Side-chain changes in an antibody Fv against a Rhizobium aldolase

Target, an aldolase from Rhizobium (possibly a single domain): MTVFEDREKALEQMYFLDSDMAFRVRSRRDRLVARWVCGMTGADSDAYIGEIITLRVTGADDEGLIAKMVADIRAAGKDVDAKALRARMEMLTADAMRDLARPL

Starting Fv: VH: EVQLVQSGAEVKKPGESLKISCKGSGYTSNDFVIGWVRQMPGKGLEWMGLIALNIDRIEYSPSFQGQVTISADKSITTAYLQWSSLKASDTAMYYCARLDVTEDGYTISWGQGTLVTVSS VL: DIVMTQTPLSSPVTLGQPASISCRSSQSLLNSDGGTSLSWLQQRPGQPPRLLIYEASIRASGVPDRFSGSGAGTDFTLKISRVEAEDVGVYYCMQGKQLPFTFGGGTKVEIK

The predicted pose of the binder on its target:
Amino acid sequence: MTVFEDREKALEQMYFLDSDMAFRVRSRRDRLVARWVCGMTGADSDAYIGEIITLRVTGADDEGLIAKMVADIRAAGKDVDAKALRARMEMLTADAMRDLARPL
Amino acid sequence: EVQLVQSGAEVKKPGESLKISCKGSGYTSNDFVIGWVRQMPGKGLEWMGLIALNIDRIEYSPSFQGQVTISADKSITTAYLQWSSLKASDTAMYYCARLDVTEDGYTISWGQGTLVTVSS
Amino acid sequence: DIVMTQTPLSSPVTLGQPASISCRSSQSLLNSDGGTSLSWLQQRPGQPPRLLIYEASIRASGVPDRFSGSGAGTDFTLKISRVEAEDVGVYYCMQGKQLPFTFGGGTKVEIK
């Protein structure tokens, strides 16, 4: 089983275990990637997190968020590959799962 | 605690204008969505549209596009729903709602409703 | 627009007995991130709506555990395990996957 297949399997098992956990992981991941974008753009983190959350709840999927973040990074005079940003979101999903699964 | 207080009931004639309000308080964040919902007498809920000021977005259901105006004044945390020319078919209860999202989940706060009666 | 169809239109129930409400969407409500943008609302007589369930199955804060949501894709169910007098009202499903957001037609729960 490849590293890519292991990651896919872990995400599937997360959904089988608890939809509340799935929601929390996605919510934390979205916040983490928004902060990373702010590190590149210099935007206020709380305000940008608010924008990402608002887009999510008004119907944006991951590709919609990626499109926004790519546009904002480029507007700040930097460049980003959407594929690289997508990979970062996957990495941050795994980080969020580990953080939320930690024992007390 | 989040509270939404709507302006009082209205009795109007066809052709008149109207602007009703939804004032919020108790927010720890001001970044989230205010939506408007119509409920005609004895009928179900209809989503009319929303305003999200932090992303400069106003969205209407196609059924209400051109029929109403949604706006807000962020300085007084108030959203508005407005008609330029009321019709008898606008007789309904109108609710505002605010969605708040945390890592722990969703909460929705609802206004008490504004009854609008349009009759000749 | 995503059409939301609820059944039954009316559900008279004996106190303490279960109630089950169905909602079907004209398109899948599954998002690419694995979430499901389906909510259930309760409207008691003379009151504004109240969120019961979001993401198809997550109870909102303060909602009793006799309420449960299930389903995936296009078919969803709200169950009340033991109906109490305070559960009288109209229940709506709502999709939040795409604009315009849309409601089901409602299901009236009443005590017989």
């Amino acid at each position: 089983m490849t590293v890519f297949e292991d990651r896919e399997k872990a995400l599937e098992q997360m959904y089988f275990l608890d939809s509340d956990m799935a929601f929390r992981v996605r919510s934390r991941r979205d916040r983490l990637v928004a902060r990373w974008v702010c590190g590149m753009t210099g935007a206020d983190s709380d305000a940008y997190i608010g924008e990402i959350i608002t887009l999510r709840v008004t119907g944006a999927d991951d590709e919609g968020l990626i499109a926004k973040m790519v546009a904002d990074i480029r507007a700040a005079g930097k460049d980003v590959d959407a594929k690289a940003l997508r990979a970062r979101m996957e990495m941050l999903t795994a980080d969020a799962m580990r953080d939320l699964a930690r024992p007390l | 605690e989040v509270q939404l207080v709507q302006s009082g009931a209205e009795v109007k004639k066809p052709g008149e204008s109207l602007k009703i309000s939804c004032k919020g308080s108790g927010y720890t964040s001001n970044d989230f969505v205010i939506g408007w919902v119509r409920q005609m007498p004895g009928k179900g809920l209809e989503w009319m549209g929303l305003i999200a000021l932090n992303i400069d977005r106003i969205e209407y259901s196609p059924s209400f596009q051109g029929q109403v105006t949604i706006s807000a004044d962020k300085s007084i945390t108030t959203a508005y729903l407005q008609w330029s020319s009321l019709k008898a078919s606008d007789t309904a209860m109108y609710y505002c709602a605010r969605l708040d999202v945390t890592e722990d989940g969703y909460t929705i706060s609802w206004g008490q409703g504004t009854l609008v009666t349009v009759s000749s | 627009d995503i059409v939301m169809t609820q059944t039954p239109l009316s559900s008279p129930v004996t106190l303490g007995q279960p109630a089950s409400i169905s909602c079907r969407s004209s398109q899948s409500l599954l998002n690419s991130d694995g979430g499901t943008s389906l909510s259930w609302l309760q409207q008691r007589p003379g009151q504004p709506p109240r969120l019961l369930i979001y993401e198809a199955s997550i109870r909102a804060s303060g909602v009793p555990d006799r309420f449960s949501g299930s389903g995936a894709g296009t078919d969803f169910t709200l169950k009340i395990s033991r109906v109490e007098a305070e559960d009288v009202g109209v229940y709506y499903c709502m999709q939040g996957k795409q604009l315009p957001f849309t409601f089901g037609g409602g299901t009236k729960v009443e005590i017989k």

The site was largely helical. One target stretch, S19 to R31, presented F23 among several arginines. Another, D46 to E63, offered the nonpolar I53 and V57 beside T54 and T58, and ended in acidic residues. In the starting design, VH CDR-H1 and CDR-H2 lay against the second stretch, VL CDR-L2 met the first, and VH CDR-H3 reached both.

Residues are numbered sequentially along each chain, not by an antibody scheme. All structures and effects came from computed models of the interface, not from measurements. Each design was compared with the best so far, called the reference.

1. VH V101F/VL I58Y underperformed the starting design in silico. VH F101 kept valine's contact with target I53 and added V57, but lost the backbone hydrogen bond to R31. VL Y58 left target S19 and F23 and hydrogen-bonded to R24, while the salt bridge from VL E55 to target R26 disappeared. Either larger ring may have disturbed the fit, and neither was kept.

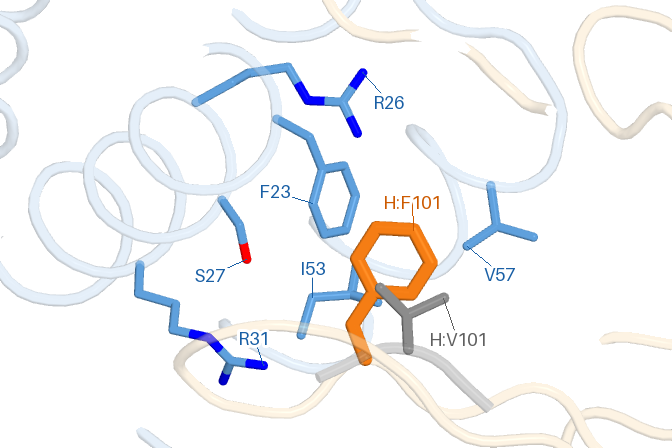
VH V101F with target F23, R31, I53 and V57; close-ups show the old side chain in gray, the new in orange and target residues in blue. Here and below, any dashes link polar atoms that lie close in one sampled model; the description keeps to bonds found in a majority of the models.

2. VH V101I was predicted to be beneficial and became the reference. Valine had touched target I53 and bonded through its backbone to R31, whereas isoleucine lay against F23 and V57. VH V33 also reached target V57 and VL S32 bonded to target D61, although VL E55 lost its salt bridge. The extra carbon probably helped span the nonpolar surfaces of both stretches.

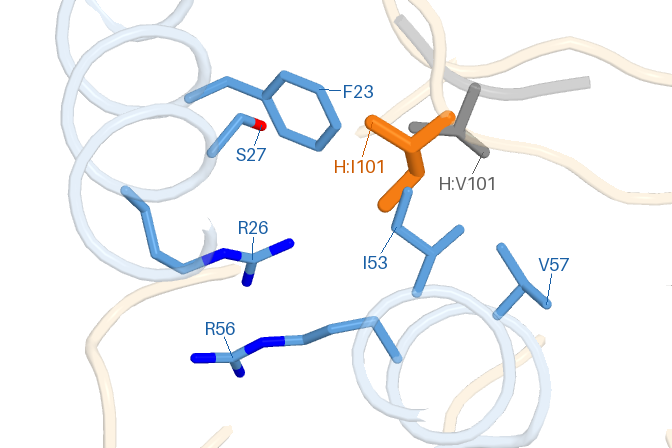
VH V101I among target F23, I53, R56 and V57.

3. VH Y106L/VL L38N was predicted to be neutral, and the reference stood. VH Y106 had rested on target V57, while leucine only grazed it and F23. VL position 38 had no stable target contact with either side chain. The tyrosine's contact therefore seemed dispensable.

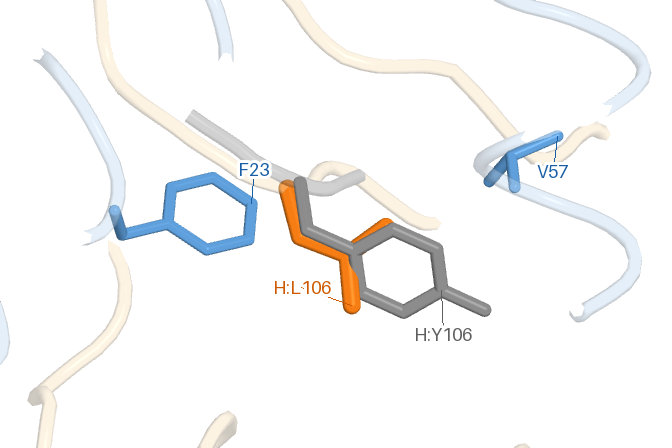
VH Y106L beside target F23 and V57.

4. VH N54Q matched the reference in silico and was not retained. Asparagine had hydrogen-bonded to target T54 and the G50 backbone, whereas the longer glutamine simply leaned on G50, E51 and T54. Gains elsewhere, including a salt bridge from VH E103 to target R28, may have offset the lost bonds.

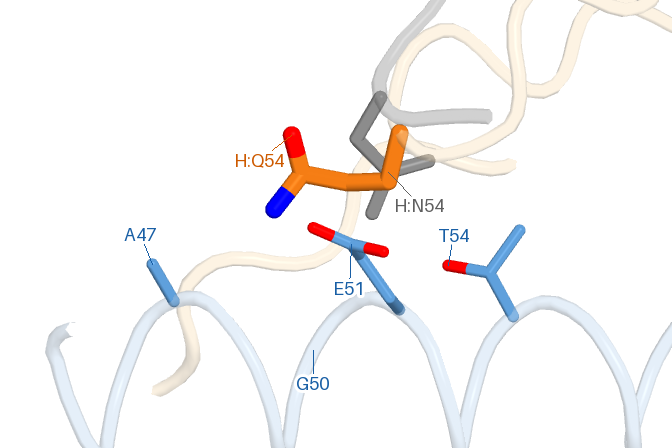
VH N54Q near target G50, E51 and T54.

5. For VH I55G the prediction was neutral, so isoleucine stayed. Glycine gave up the contacts with target E51 and T54, and neighbouring VH N54 lost its hydrogen bonds. In possible compensation, VH R57 settled against target T58 and the VH I101 backbone bonded to target R31.

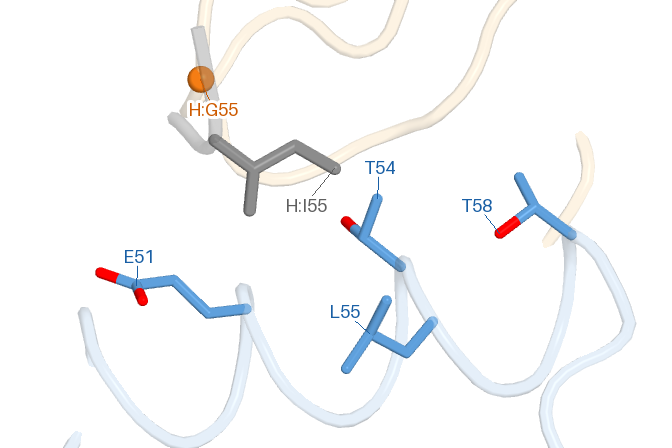
VH I55G with target E51, T54, L55 and T58.

6. VH D31V outperformed the reference in silico and was carried forward. Aspartate had only skimmed target G50, I53 and T54, but valine sat against I53. VH N30 also gained a hydrogen bond to the target D46 backbone. A carboxylate is costly to withdraw from water, so a hydrocarbon surface plausibly suited this nonpolar neighbour better.

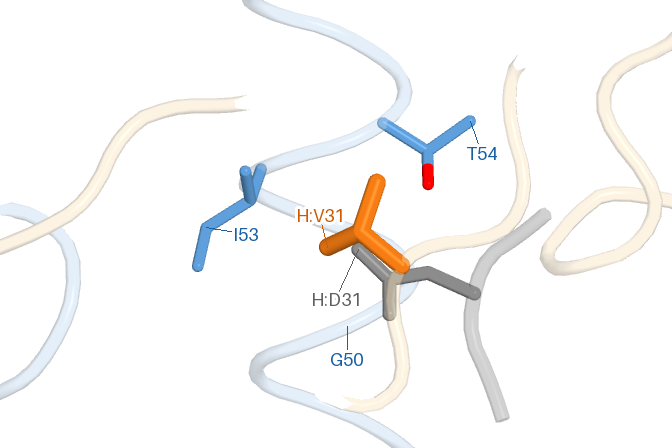
VH D31V facing target G50, I53 and T54.

7. VH L99F/G105E was predicted to be beneficial, and both mutations entered the reference. VH F99 touched target V57 as leucine had, and VH E105, like glycine, scarcely reached target F23. The clearer change lay between them, where the backbones of VH T102 and E103 gained hydrogen bonds to target S27 and R28, respectively. The pair may have seated CDR-H3 better, but their contributions could not be separated.

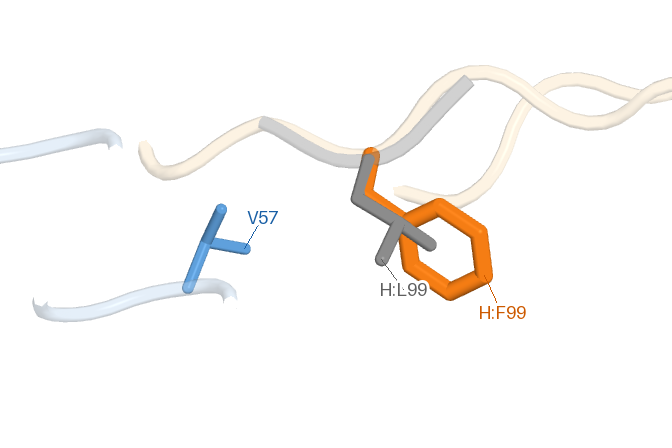
VH L99F next to target V57.

8. VL S32R made no appreciable difference in silico and was set aside. Serine's hydrogen bond to target D61 became a salt bridge, and arginine also reached E63. The charge suited this acidic patch, but the cost of desolvating and ordering a long side chain may have cancelled the gain.

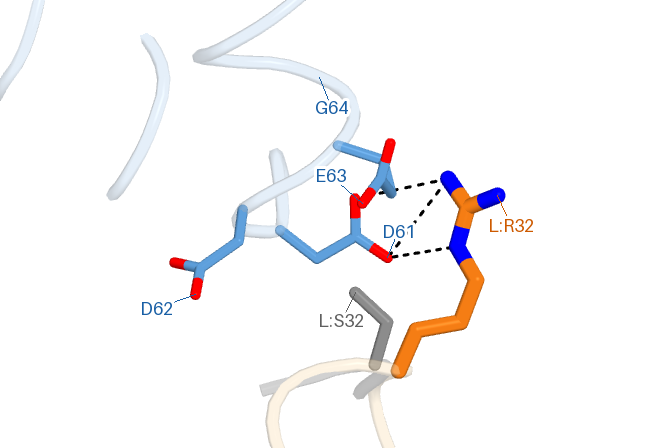
VL S32R near target D61, D62 and E63.

9. VH Y106L, this time alone, was predicted to be neutral, and tyrosine remained. In this reference the ring contacted both target F23 and V57, which leucine merely brushed. As in design 3, a visible aromatic contact appeared to contribute little.

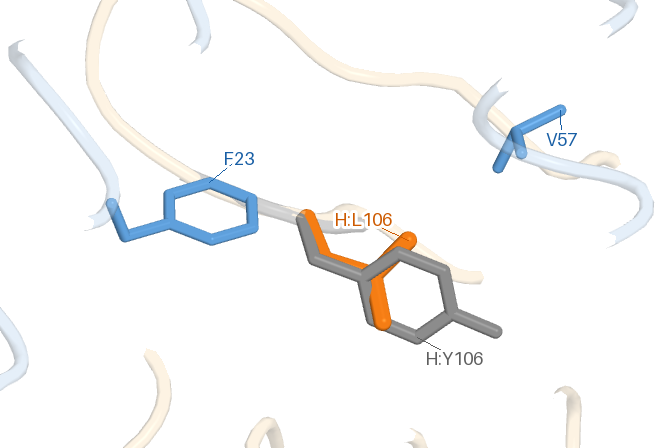
VH Y106L with target F23 and V57.

10. VH I101P was predicted to be deleterious and was dropped. Proline kept the contact with target V57 and the backbone bond to R31, but exchanged F23 and R56 for I53. VH V33 and Y106 also lost target V57, and VH T102 lost its bond to target S27. Like valine, proline seemed unable to span the two stretches, and its rigid ring may have reshaped the loop.

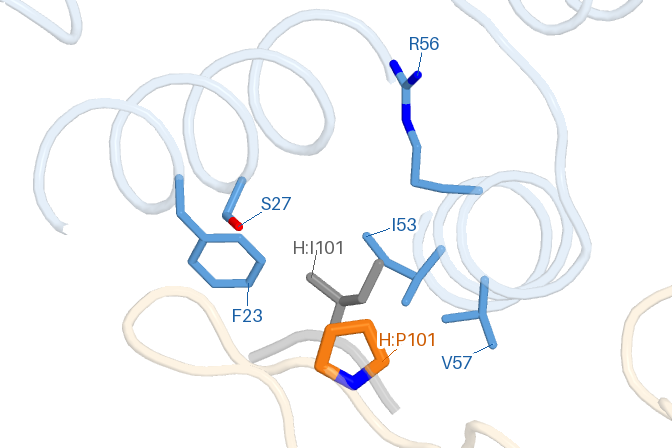
VH I101P among target F23, S27, I53, R56 and V57.

11. VH V31K performed on a par with the reference in silico, leaving valine in place. Lysine preserved the contact with target I53 and added G50, although its charge came near target R31. Valine and lysine both engaged target I53 and aspartate hardly did, suggesting that this contact, or removal of the acid, mattered more than side-chain shape.

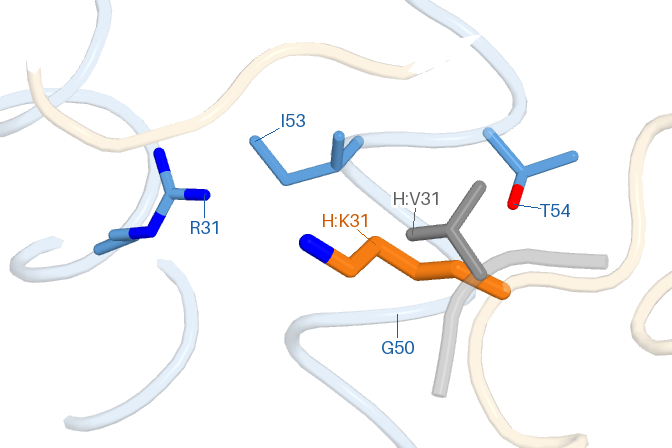
VH V31K with target R31, G50 and I53.

12. The framework mutation VL Y54H had a neutral predicted effect and was not adopted. Histidine lay against target F23 just as tyrosine had. A smaller aromatic ring apparently sufficed to cover this part of the phenylalanine.

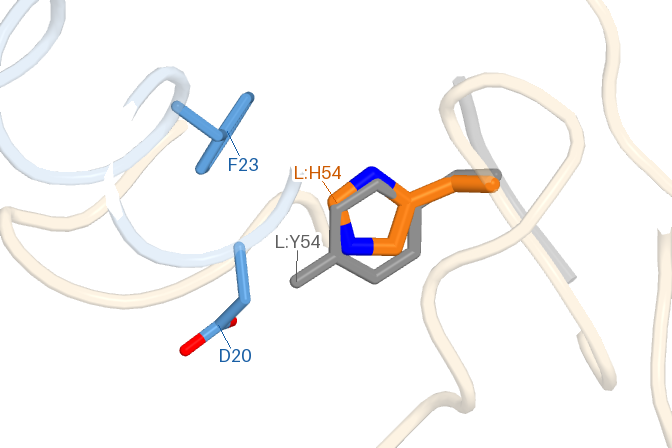
VL Y54H beside target D20 and F23.

13. With VH D104E, the computed result was essentially unchanged, and aspartate was kept. It had formed salt bridges with target R24 and R28, whereas glutamate made only glancing contact with D20, F23 and R24. The backbone bonds gained in design 7 also vanished. The contacts did not explain why these losses were tolerated.

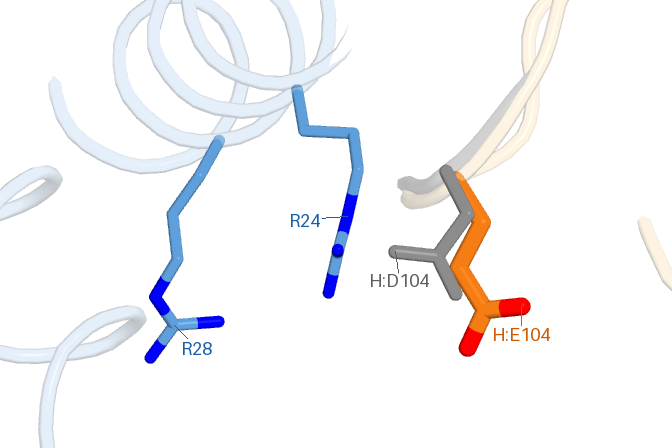
VH D104E near target R24 and R28.

14. VL G35A was predicted to be neutral and was not carried forward. Both residues stayed at the fringe of target R26, so the added methyl group found little to engage. VL N31 and D33 gained contacts with target D61, without evident benefit.

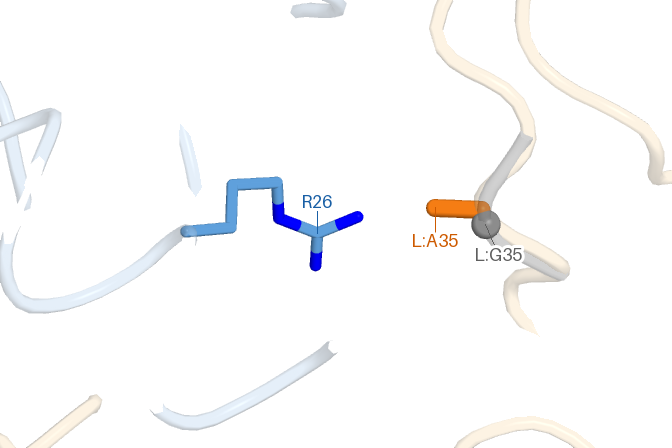
VL G35A next to target R26.

15. VH D104E/Y106F tied with the reference in silico and did not replace it. VH E104 kept the salt bridge to target R24 but not R28, and VH F106 retained target F23 and V57 without needing a hydroxyl. The backbone bonds to target S27 and R28 were again lost, which cast doubt on them as the sole explanation for design 7.

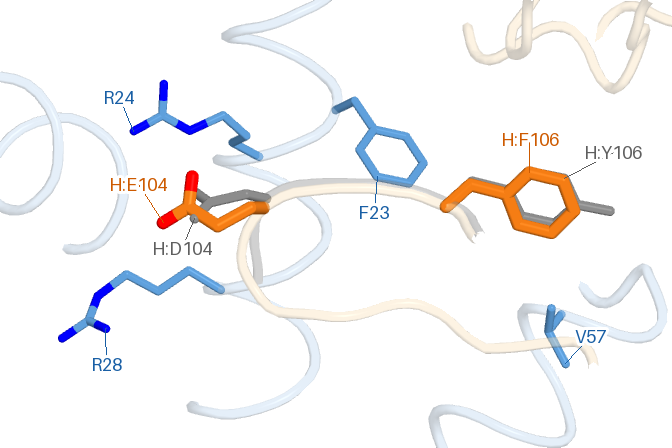
VH D104E/Y106F with target F23, R24, R28 and V57.

16. The prediction for VL L99H was neutral, and leucine stayed. It had only just reached target T58, and histidine made no lasting contact. VH V33 and L50 gained contacts with that threonine. The mutated position was probably too peripheral for its polarity to matter.

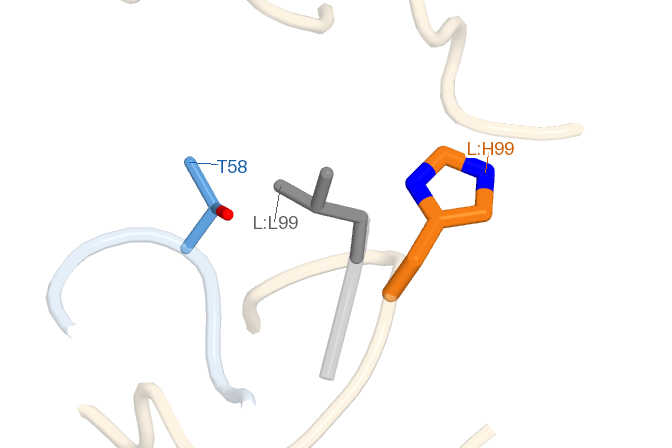
VL L99H near target T58.

17. VH N30R neither outperformed nor underperformed in silico, so the reference held. Asparagine's hydrogen bond to the target D46 backbone gave way to side-chain packing there and a salt bridge with target D44. As in design 8, trading a hydrogen bond for an ion pair at the rim seemed an even exchange.

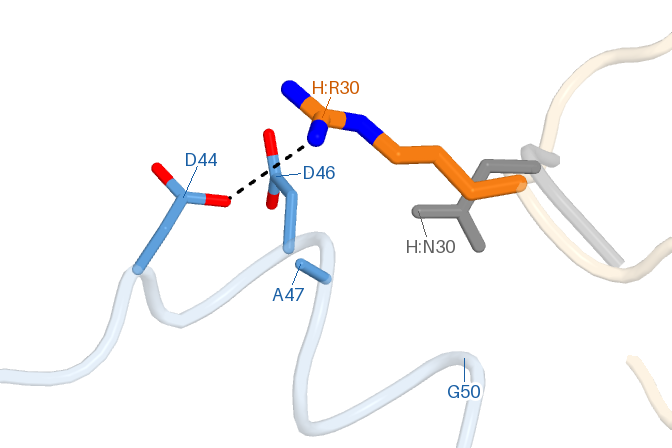
VH N30R with target D44, D46 and A47.

18. VL F101S was predicted to be neutral and was not kept. Phenylalanine had rested on target T58, while the small, polar serine had no persistent target partner. VH V33 picked up a contact with that threonine, perhaps making up for the missing ring.

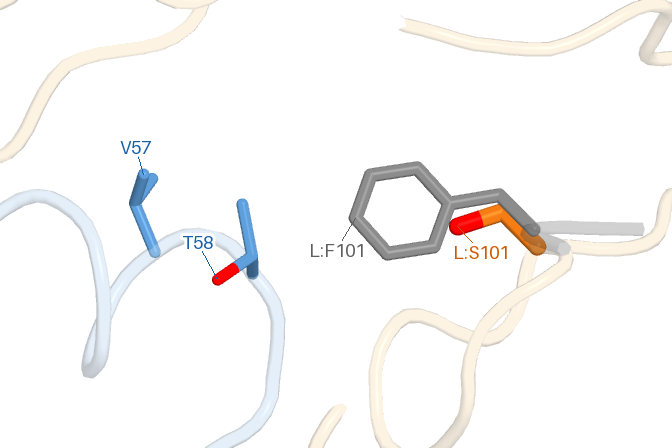
VL F101S near target V57 and T58.

The best design overall was design 7, carrying VH D31V/L99F/V101I/G105E with VL unchanged. It far outperformed the starting Fv in silico, and its interface was predicted with confidence.

Final Fv: VH: EVQLVQSGAEVKKPGESLKISCKGSGYTSNVFVIGWVRQMPGKGLEWMGLIALNIDRIEYSPSFQGQVTISADKSITTAYLQWSSLKASDTAMYYCARFDITEDEYTISWGQGTLVTVSS VL: DIVMTQTPLSSPVTLGQPASISCRSSQSLLNSDGGTSLSWLQQRPGQPPRLLIYEASIRASGVPDRFSGSGAGTDFTLKISRVEAEDVGVYYCMQGKQLPFTFGGGTKVEIK

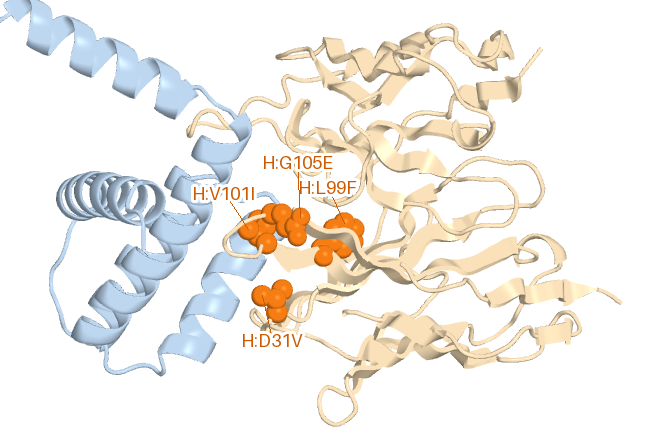
The final complex, with the target in pale blue, the Fv in pale orange and the side chains of VH D31V/L99F/V101I/G105E as orange spheres.

The predictions favored nonpolar coverage of target F23, I53 and V57, chiefly by VH. Isoleucine did best at VH 101, where it joined target F23 to V57. At VH 31, a side chain able to lie against target I53, valine or lysine, was preferred to aspartate. VH F99, on target V57, and VH E105 were supported only as a pair.

Around this core, VL Y54, E55 and I58 covered target F23, and acidic side chains met the target's arginines: VH D104 paired with R24 and R28, and VL D33 with R26 and R56. The surroundings were tolerant, as VH 54, 55, 104 and 106 and VL 101 gave up contacts at no clear predicted cost, while new salt bridges at the rim brought no clear gain. The changes to avoid, by these predictions, were proline at VH 101, a return to VH V101 or D31, and the bulky combination VH V101F/VL I58Y.